The target is an HTH (helix-turn-helix) domain protein, and the sequence used here may be just one domain of it.

Target sequence: MRTVRDESGRRYLLVKRSSDSSLVRDPRTGEERYVENDRLDAADGESPLETSARRISSPVRRILTAVPNERALGLLVEFYDRGPLPARSLVSAYDLCESDLHGLLAEFRAAGLIEERTVAGERGYGLTGTAQDGLASLVGDAEQ

Starting minibinder, 87 residues: SEEEAMREAKNLGEGIMAFVQGILKKIEKEKDPKRKKELKESAKVQIRLLINLLENERKAANDKYQGVKEFYQKVIEILKKIKSSLN

In silico complex, binder last:
């Protein structure tokens, strides 16, 4: 299966290739339709698996790709549960060495999951709107 | 509309399976034992999060749409087996 794009740059999964037209699937909706072959081009740089994964929302995908282990996830969940936290409290309150903490914060910031905040007059961090949305989907708990 | 709910469930389930297949392929291709172990640990976290997302979707689905709930449960069971294989 390949990723293709139409004249507008919209991306699809190539499901079936026929002589004059091809059946394509919209990864966002799952809807399939035939499109004439001369209106489709190969989409370079994106694998079919990456295209299919776009069915998962962008906020959720961003969190999934940014968490290397349980401790990283736990840190994001702490921001989700407690709101913005001072940088000083992160070093002292969690079982993380300072270099591991700085690495995680840098990765989360680069992924657009946290941003700098002032917390009670100190430098700190809090979740971006993107991270808030993704964590609500992933860790929102209907269980009491 | 049950048809819409089933289409949404299948769309999400297929996206999740594609994401997980990409993870498994990356693990398979990795030659460095240390990095391979790190990828497996990441994968277990990612799969656990996806299972929780699907459990929440299953709970939120209309109780009249038992086929939709069963579909979500089927994907959850597949993910649990995959996660176990990474131990």
């Amino acid at each position: 299966m390949r990723t293709v794009r139409d004249e507008s740059g919209r991306r699809y999964l190539l499901v079936k290739r026929s002589s004059d037209s091809s059946l394509v699937r919209d990864p966002r909706t799952g809807e399939e339709r035939y499109v004439e072959n001369d209106r489709l081009d190969a989409a370079d740089g994106e694998s079919p698996l990456e295209t299919s994964a776009r069915r998962i929302s962008s906020p959720v995908r961003r969190i999934l790709t940014a968490v290397p282990n349980e401790r990283a996830l736990g840190l994001l969940v702490e921001f989700y549960d407690r709101g913005p936290l001072p940088a000083r409290s992160l070093v002292s309150a969690y079982d993380l060495c300072e270099s591991d903490l700085h690495g995680l914060l840098a990765e989360f910031r680069a992924a657009g999951l946290i941003e700098e905040r002032t917390v009670a007059g100190e430098r700190g961090y809090g979740l971006t709107g993107t991270a808030q949305d993704g964590l609500a989907s992933l860790v929102g708990d209907a269980e009491q | 509309s049950e048809e819409e709910a089933m289409r949404e469930a299948k769309n999400l389930g297929e996206g999740i399976m594609a994401f997980v297949q990409g993870i498994l392929k990356k693990i398979e291709k990795e030659k460095d034992p240390k990095r391979k172990k790190e990828l497996k640990e990441s994968a277990k976290v990612q799969i656990r999060l996806l299972i929780n997302l699907l459990e929440n979707e299953r709970k939120a689905a209309n109780d009249k749409y038992q086929g939709v709930k069963e579909f979500y449960q089927k994907v959850i069971e597949i993910l649990k087996k995959i996660k176990s294989s990474l131990n």

The site is mostly helical. It takes in target residues from Leu49 to Leu73, including a loop at Val67, Pro68 and Asn69, and a second stretch from Ala136 to Gly140. The binder lays its first two helices across this surface. All structures and outcomes here come from computation, not from measurement.

## Step 1: Gly15Thr/Arg48Thr

Binder Gly15, in helix 1, grazes target Ser52, Ala53, Arg55 and Ile56, while binder Arg48, in helix 2, forms a salt bridge with target Glu70. The Gly15Thr/Arg48Thr variant is predicted to leave the binder far less able to bind.

No reliable pose emerges. Threonine may not fit where glycine lets the helices approach, and it cannot replace arginine's charge, but either substitution could be responsible.

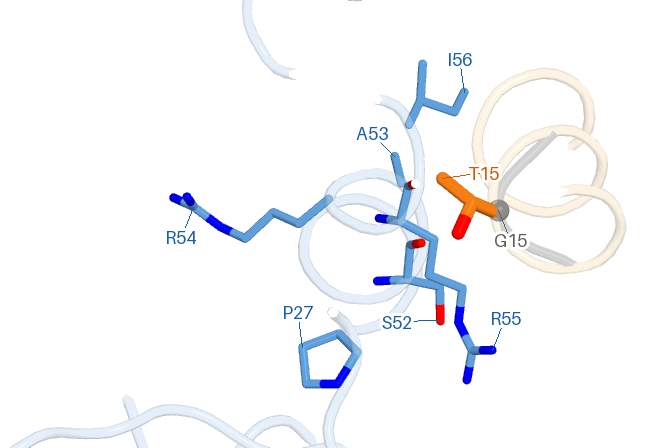
Gly15Thr laid onto the earlier pose near target Pro27 and Ser52 through Ile56, with the old side chain gray, the new one orange and target residues blue. These views use one predicted model apiece and draw its polar contacts as dashes; only those that persist from model to model count as bonds in the text.

## Step 2: Asn52Ile/Leu53Thr

In helix 2, binder Asn52 hydrogen-bonds to the backbone of target Leu138, and binder Leu53 rests against target Val60 and Leu138. In the model, Asn52Ile/Leu53Thr engages the target far less strongly than the starting design does.

This variant cannot be placed with confidence either. Losing a polar anchor while shrinking a hydrophobic side chain is a plausible cause, though the two effects cannot be separated.

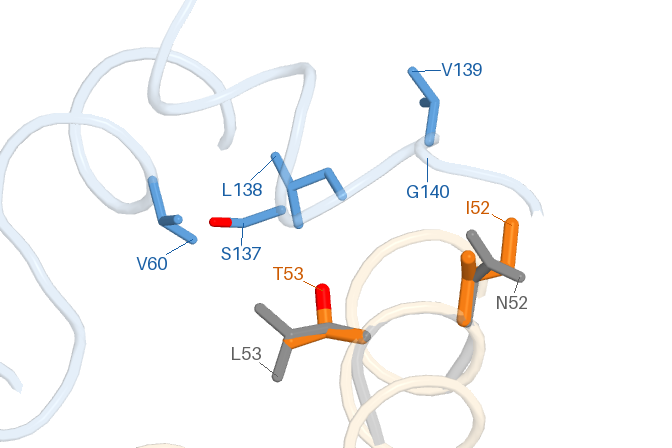
Asn52Ile/Leu53Thr laid onto the earlier pose, with target Val60 and Ser137 through Gly140.

## Step 3: Lys10Gln/Ile16Val

In helix 1, binder Lys10 makes no lasting contact with the target, and binder Ile16 leans on target Ile56. Incorporating Lys10Gln/Ile16Val is expected to boost affinity, and both substitutions are carried forward.

Binder Gln10 still has no steady partner, Val16 still meets target Ile56, and binder Leu53 loses touch with target Leu138. These contacts do not explain the gain.

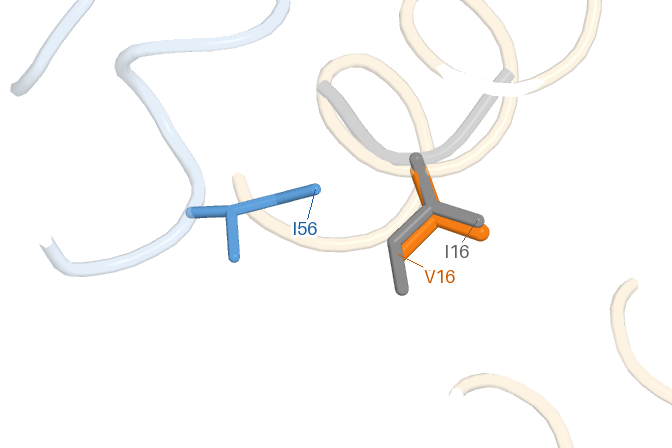
Ile16Val beside target Ile56.

## Step 4: Gly22Ser

Binder Gly22, further along helix 1, only brushes target Leu49. Gly22Ser is predicted to leave the binder about as able to bind as the best design so far, and it is not kept.

Serine does settle against target Leu49, but so small and polar a side chain probably buries too little surface to matter.

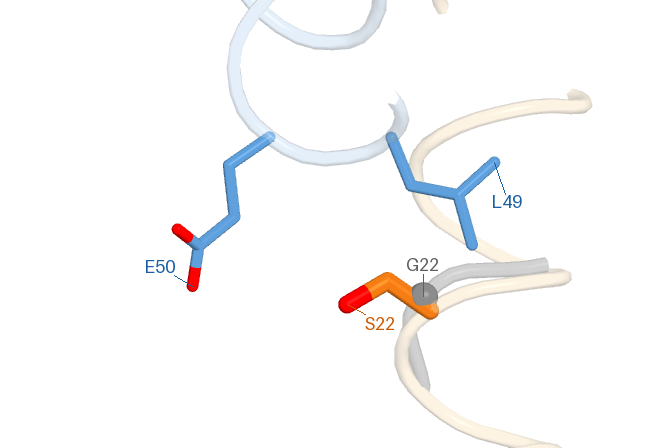
Gly22Ser with target Leu49 and Glu50.

## Step 5: Gly22Leu

The same glycine, at the edge of target Leu49, now becomes leucine. As modelled, Gly22Leu engages the target far more strongly than the best design so far, and it takes over that role.

Leucine reaches both Leu49 and Glu50 of the target, although binder Asn56 loses its hydrogen bond to the backbone of target Gly140. The likely gain comes from filling a gap with nonpolar surface, and leucine also favors a helix more than glycine does.

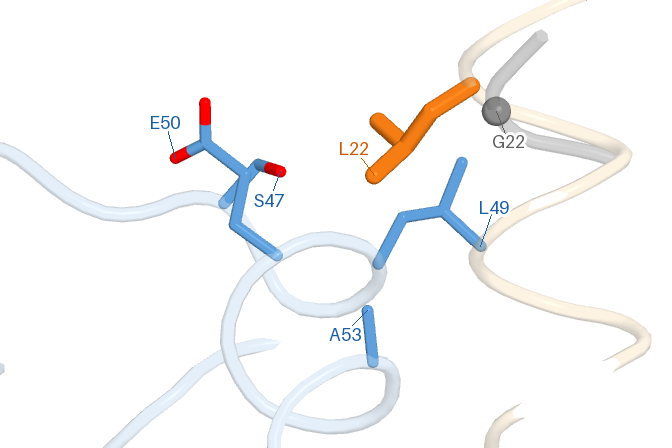
Gly22Leu with target Ser47, Leu49, Glu50 and Ala53.

## Step 6: Leu22Trp

Binder Leu22, lying against target Leu49 and Glu50, is exchanged for tryptophan. Incorporating Leu22Trp is expected to reduce affinity, so leucine stays.

The ring touches target Leu49 but not Glu50, and binder Glu14 stops packing against target Arg55. Shape seems to count here as well as size, with the rigid indole fitting less well than leucine.

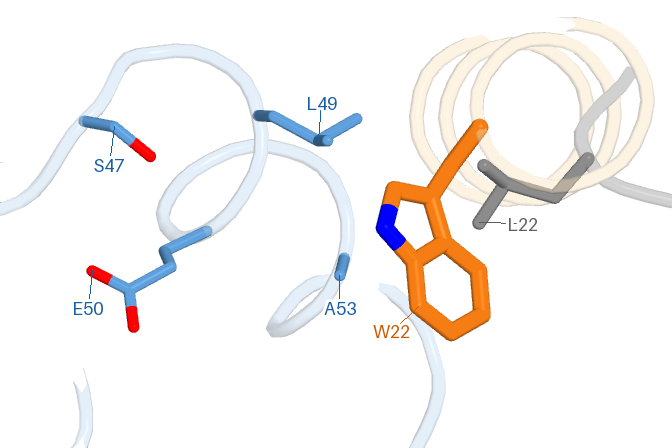
Leu22Trp with target Ser47, Leu49, Glu50 and Ala53.

## Step 7: Leu49Glu

The binder's own Leu49, in helix 2, sits among target Leu64, Leu73 and Leu138. Leu49Glu is predicted to leave the binder far less able to bind.

There is no trustworthy pose to inspect. A carboxylate among three leucines would presumably shed its water and find no polar partner in return.

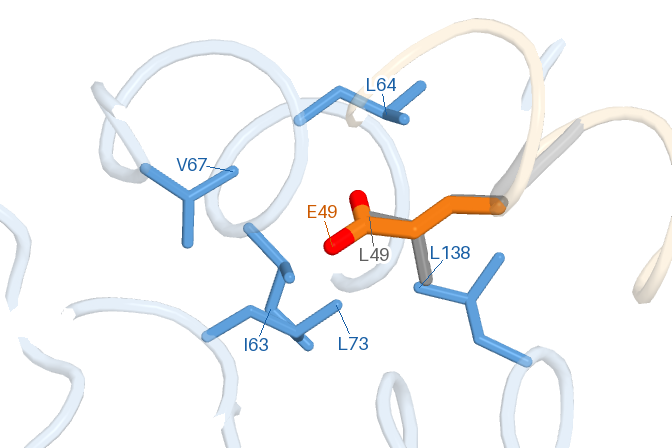
Leu49Glu laid onto the earlier pose, with target Ile63, Leu64, Val67, Leu73 and Leu138.

## Step 8: Val45Asn/Leu49Trp

Binder Val45 contacts target Asn69, Glu70 and Leu73, one turn from where binder Leu49 meets the three target leucines. The modelled Val45Asn/Leu49Trp variant engages the target far less strongly than the best design so far.

Its placement is too uncertain to assign contacts. Tryptophan may overfill the leucine cluster, and asparagine may be too polar for its rim, but this pair cannot tell us which matters.

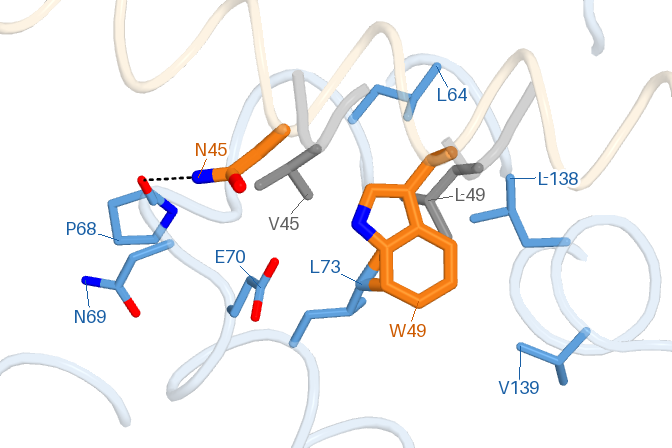
Val45Asn/Leu49Trp with target Leu64, Pro68, Asn69, Glu70, Leu73, Leu138 and Val139.

## Step 9: Val45Asn

Now only binder Val45, against target Asn69, Glu70 and Leu73, is changed. Incorporating Val45Asn is expected to reduce affinity sharply.

Asparagine hydrogen-bonds to the backbone of target Val67 and still touches Asn69, but lets go of Glu70 and Leu73. Binder Ser42 also stops packing against target Pro68. The new bond apparently cannot repay the lost packing. This substitution could by itself account for step 8, so the effect of tryptophan there remains unknown.

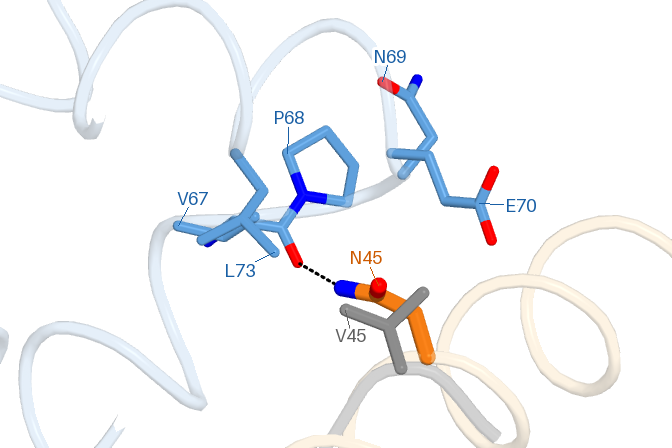
Val45Asn with target Val67 through Glu70 and Leu73.

## Step 10: Asn11Glu

Binder Asn11, in helix 1, hydrogen-bonds to target Arg55 and the backbone of target Arg28 and Gly30, and lies against Thr29 and Arg55. Asn11Glu is predicted to leave binding about as it was, and it is not adopted.

Glutamate retains only the packing against target Arg55. That suggests the asparagine's hydrogen bonds are worth little overall, perhaps because water can replace them.

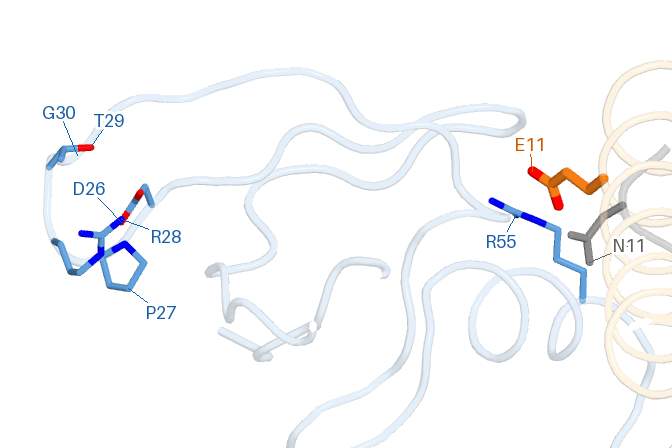
Asn11Glu with target Asp26 through Gly30 and Arg55.

## Step 11: Ala18Lys

Binder Ala18 tucks its methyl group from helix 1 against target Ser52 and Ala53. In the model, Ala18Lys engages the target far less strongly than the best design so far.

Lysine touches target Leu49 and Ser52 but no longer Ala53. The helices probably sit too close here to accommodate a long, charged side chain.

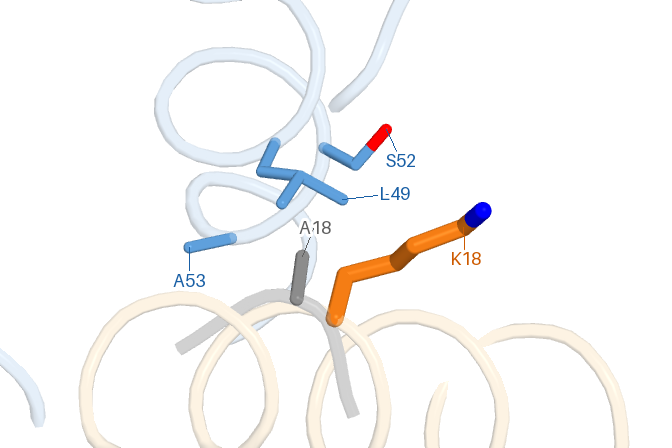
Ala18Lys with target Leu49, Ser52 and Ala53.

## Step 12: Asn11Asp/Leu22Ser

This step alters binder Asn11, with its bonds to target Arg28, Gly30 and Arg55, and binder Leu22, which covers target Leu49 and Glu50. Incorporating Asn11Asp/Leu22Ser is expected to reduce affinity.

Aspartate forms a salt bridge with target Arg55, while serine finds no stable contact. Among other shifts, binder Leu12 leaves target Ile56, and binder Ser42 loses a hydrogen bond to the backbone of target Pro68. Given steps 4 and 5, removing Leu22 is the likelier cause.

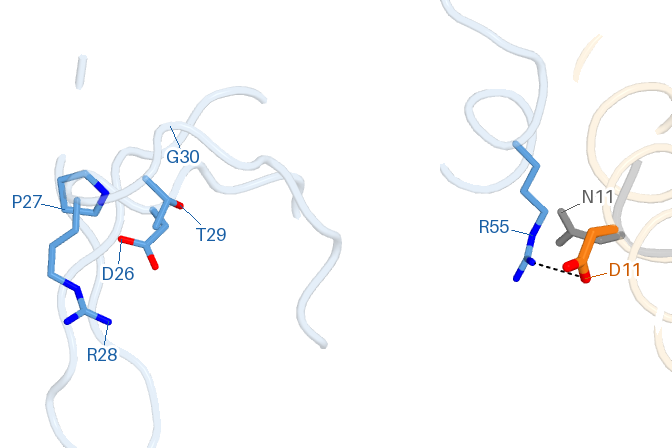
Asn11Asp with target Asp26 through Gly30 and Arg55.

## Step 13: Ser42Lys

Binder Ser42, in helix 2, rests on target Pro68 and hydrogen-bonds to its backbone. Ser42Lys is predicted to leave the binder better able to bind, and it is carried forward.

Lysine still lies against target Pro68 but bonds instead to the backbone of target Thr65, which binder Phe19 no longer touches. Its length probably lets it cover the proline while offering its amine to a more distant carbonyl.

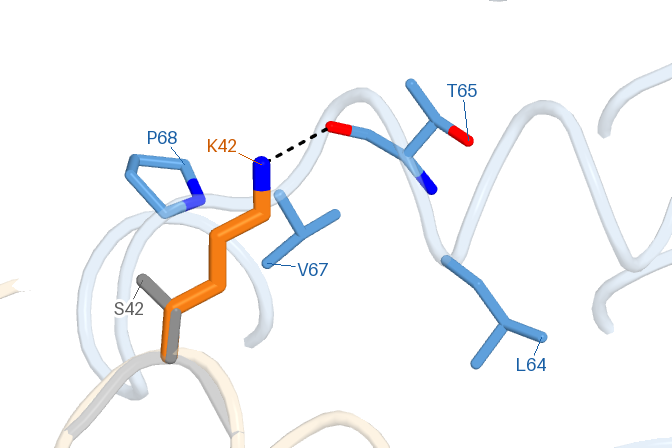
Ser42Lys, with the old binder laid onto the new pose, beside target Leu64, Thr65, Val67 and Pro68.

## Step 14: Phe19Tyr/Asn56Leu

Binder Phe19, in helix 1, nestles among target Ala53, Ile56 and Leu64, and binder Asn56, in helix 2, now bonds to the backbone of target Ser137. As modelled, Phe19Tyr/Asn56Leu engages the target about as strongly as the best design so far, and it is not kept.

Tyrosine preserves the ring's contacts and adds a hydrogen bond to target Thr65. Leucine trades the backbone bond for packing against target Leu138 and Gly140. Both substitutions may be neutral, or they may offset each other.

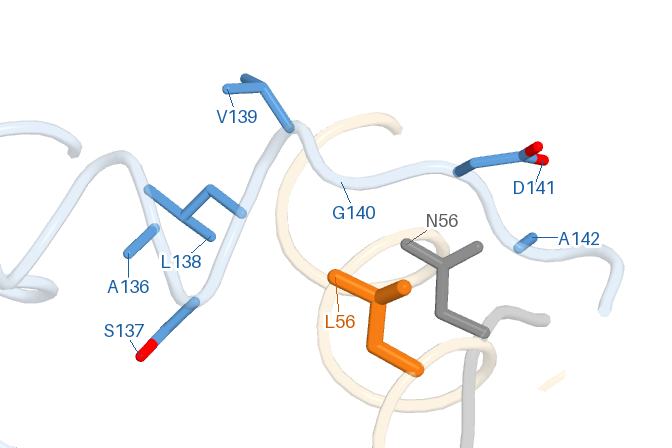
Asn56Leu with target Ala136 through Ala142.

## Step 15: Lys42Ala/Gln46Glu

Binder Lys42 bonds to the backbone of target Thr65 and covers Pro68. A turn along, binder Gln46 touches target Leu64 and bonds to its backbone. Incorporating Lys42Ala/Gln46Glu is expected to reduce affinity.

Both new residues keep the packing, but both hydrogen bonds disappear. Neither side chain can donate to a carbonyl, which probably explains the loss despite some contacts gained elsewhere. The share due to each is unresolved.

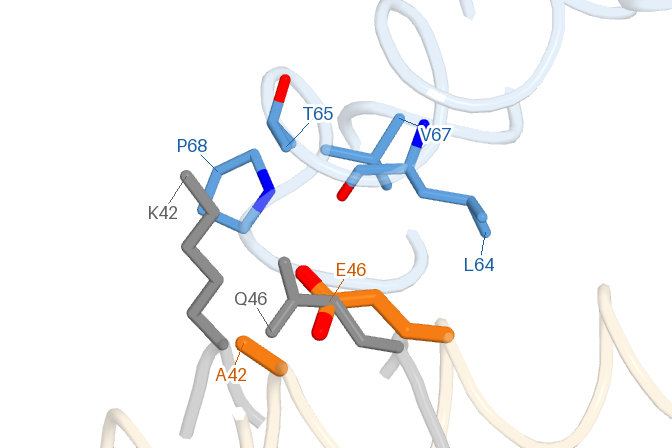
Lys42Ala/Gln46Glu with target Leu64, Thr65, Val67 and Pro68.

## Step 16: Leu22Ser

Binder Leu22, against target Leu49 and Glu50, becomes serine with no accompanying change. Leu22Ser is predicted to leave the binder less able to bind.

Serine reaches only target Leu49, and binder Ala18 loses contact with target Ala53. This supports the reading of step 12 and suggests that leucine helps seat this part of helix 1.

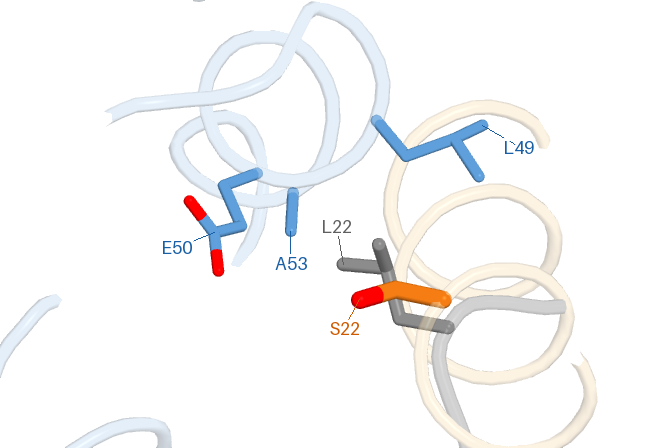
Leu22Ser with target Leu49, Glu50 and Ala53.

## What this target wants

The best design overall is that of step 13, carrying Lys10Gln/Ile16Val/Gly22Leu/Ser42Lys. It is predicted to bind far better than the start, with a confidently modelled interface.

Final sequence: SEEEAMREAQNLGEGVMAFVQLILKKIEKEKDPKRKKELKEKAKVQIRLLINLLENERKAANDKYQGVKEFYQKVIEILKKIKSSLN

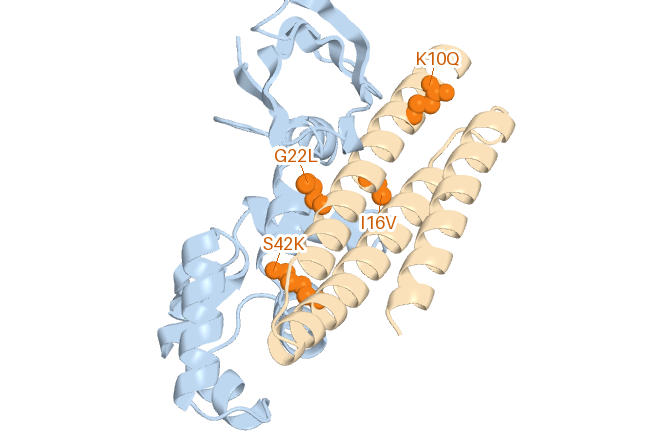
The final complex, with the target pale blue, the binder pale orange and side chains that differ from the start as orange spheres.

On binder helix 1, the predictions favor leucine at position 22, against target Leu49 and Glu50, over glycine, serine or tryptophan. They prefer alanine to lysine at binder position 18, and possibly glycine at 15. An aromatic ring at binder position 19 spans target Ala53, Ile56 and Leu64, though no step removes it. The hydrogen bonds of binder position 11 appear dispensable.

On helix 2, they favor valine at binder position 45 and leucine at 49, facing the patch formed by target Leu64, Leu73 and Leu138. Beside these, they favor hydrogen-bond donors that reach the target backbone at Thr65 and Leu64: lysine at binder position 42 and probably glutamine at 46. Binder Arg48, Asn52 and Leu53 are prudent to keep, although each is changed only as part of a pair.

The predictions argue against charged or polar side chains on the leucine patch, added bulk where the helices approach closely, and giving up central nonpolar packing for a hydrogen bond.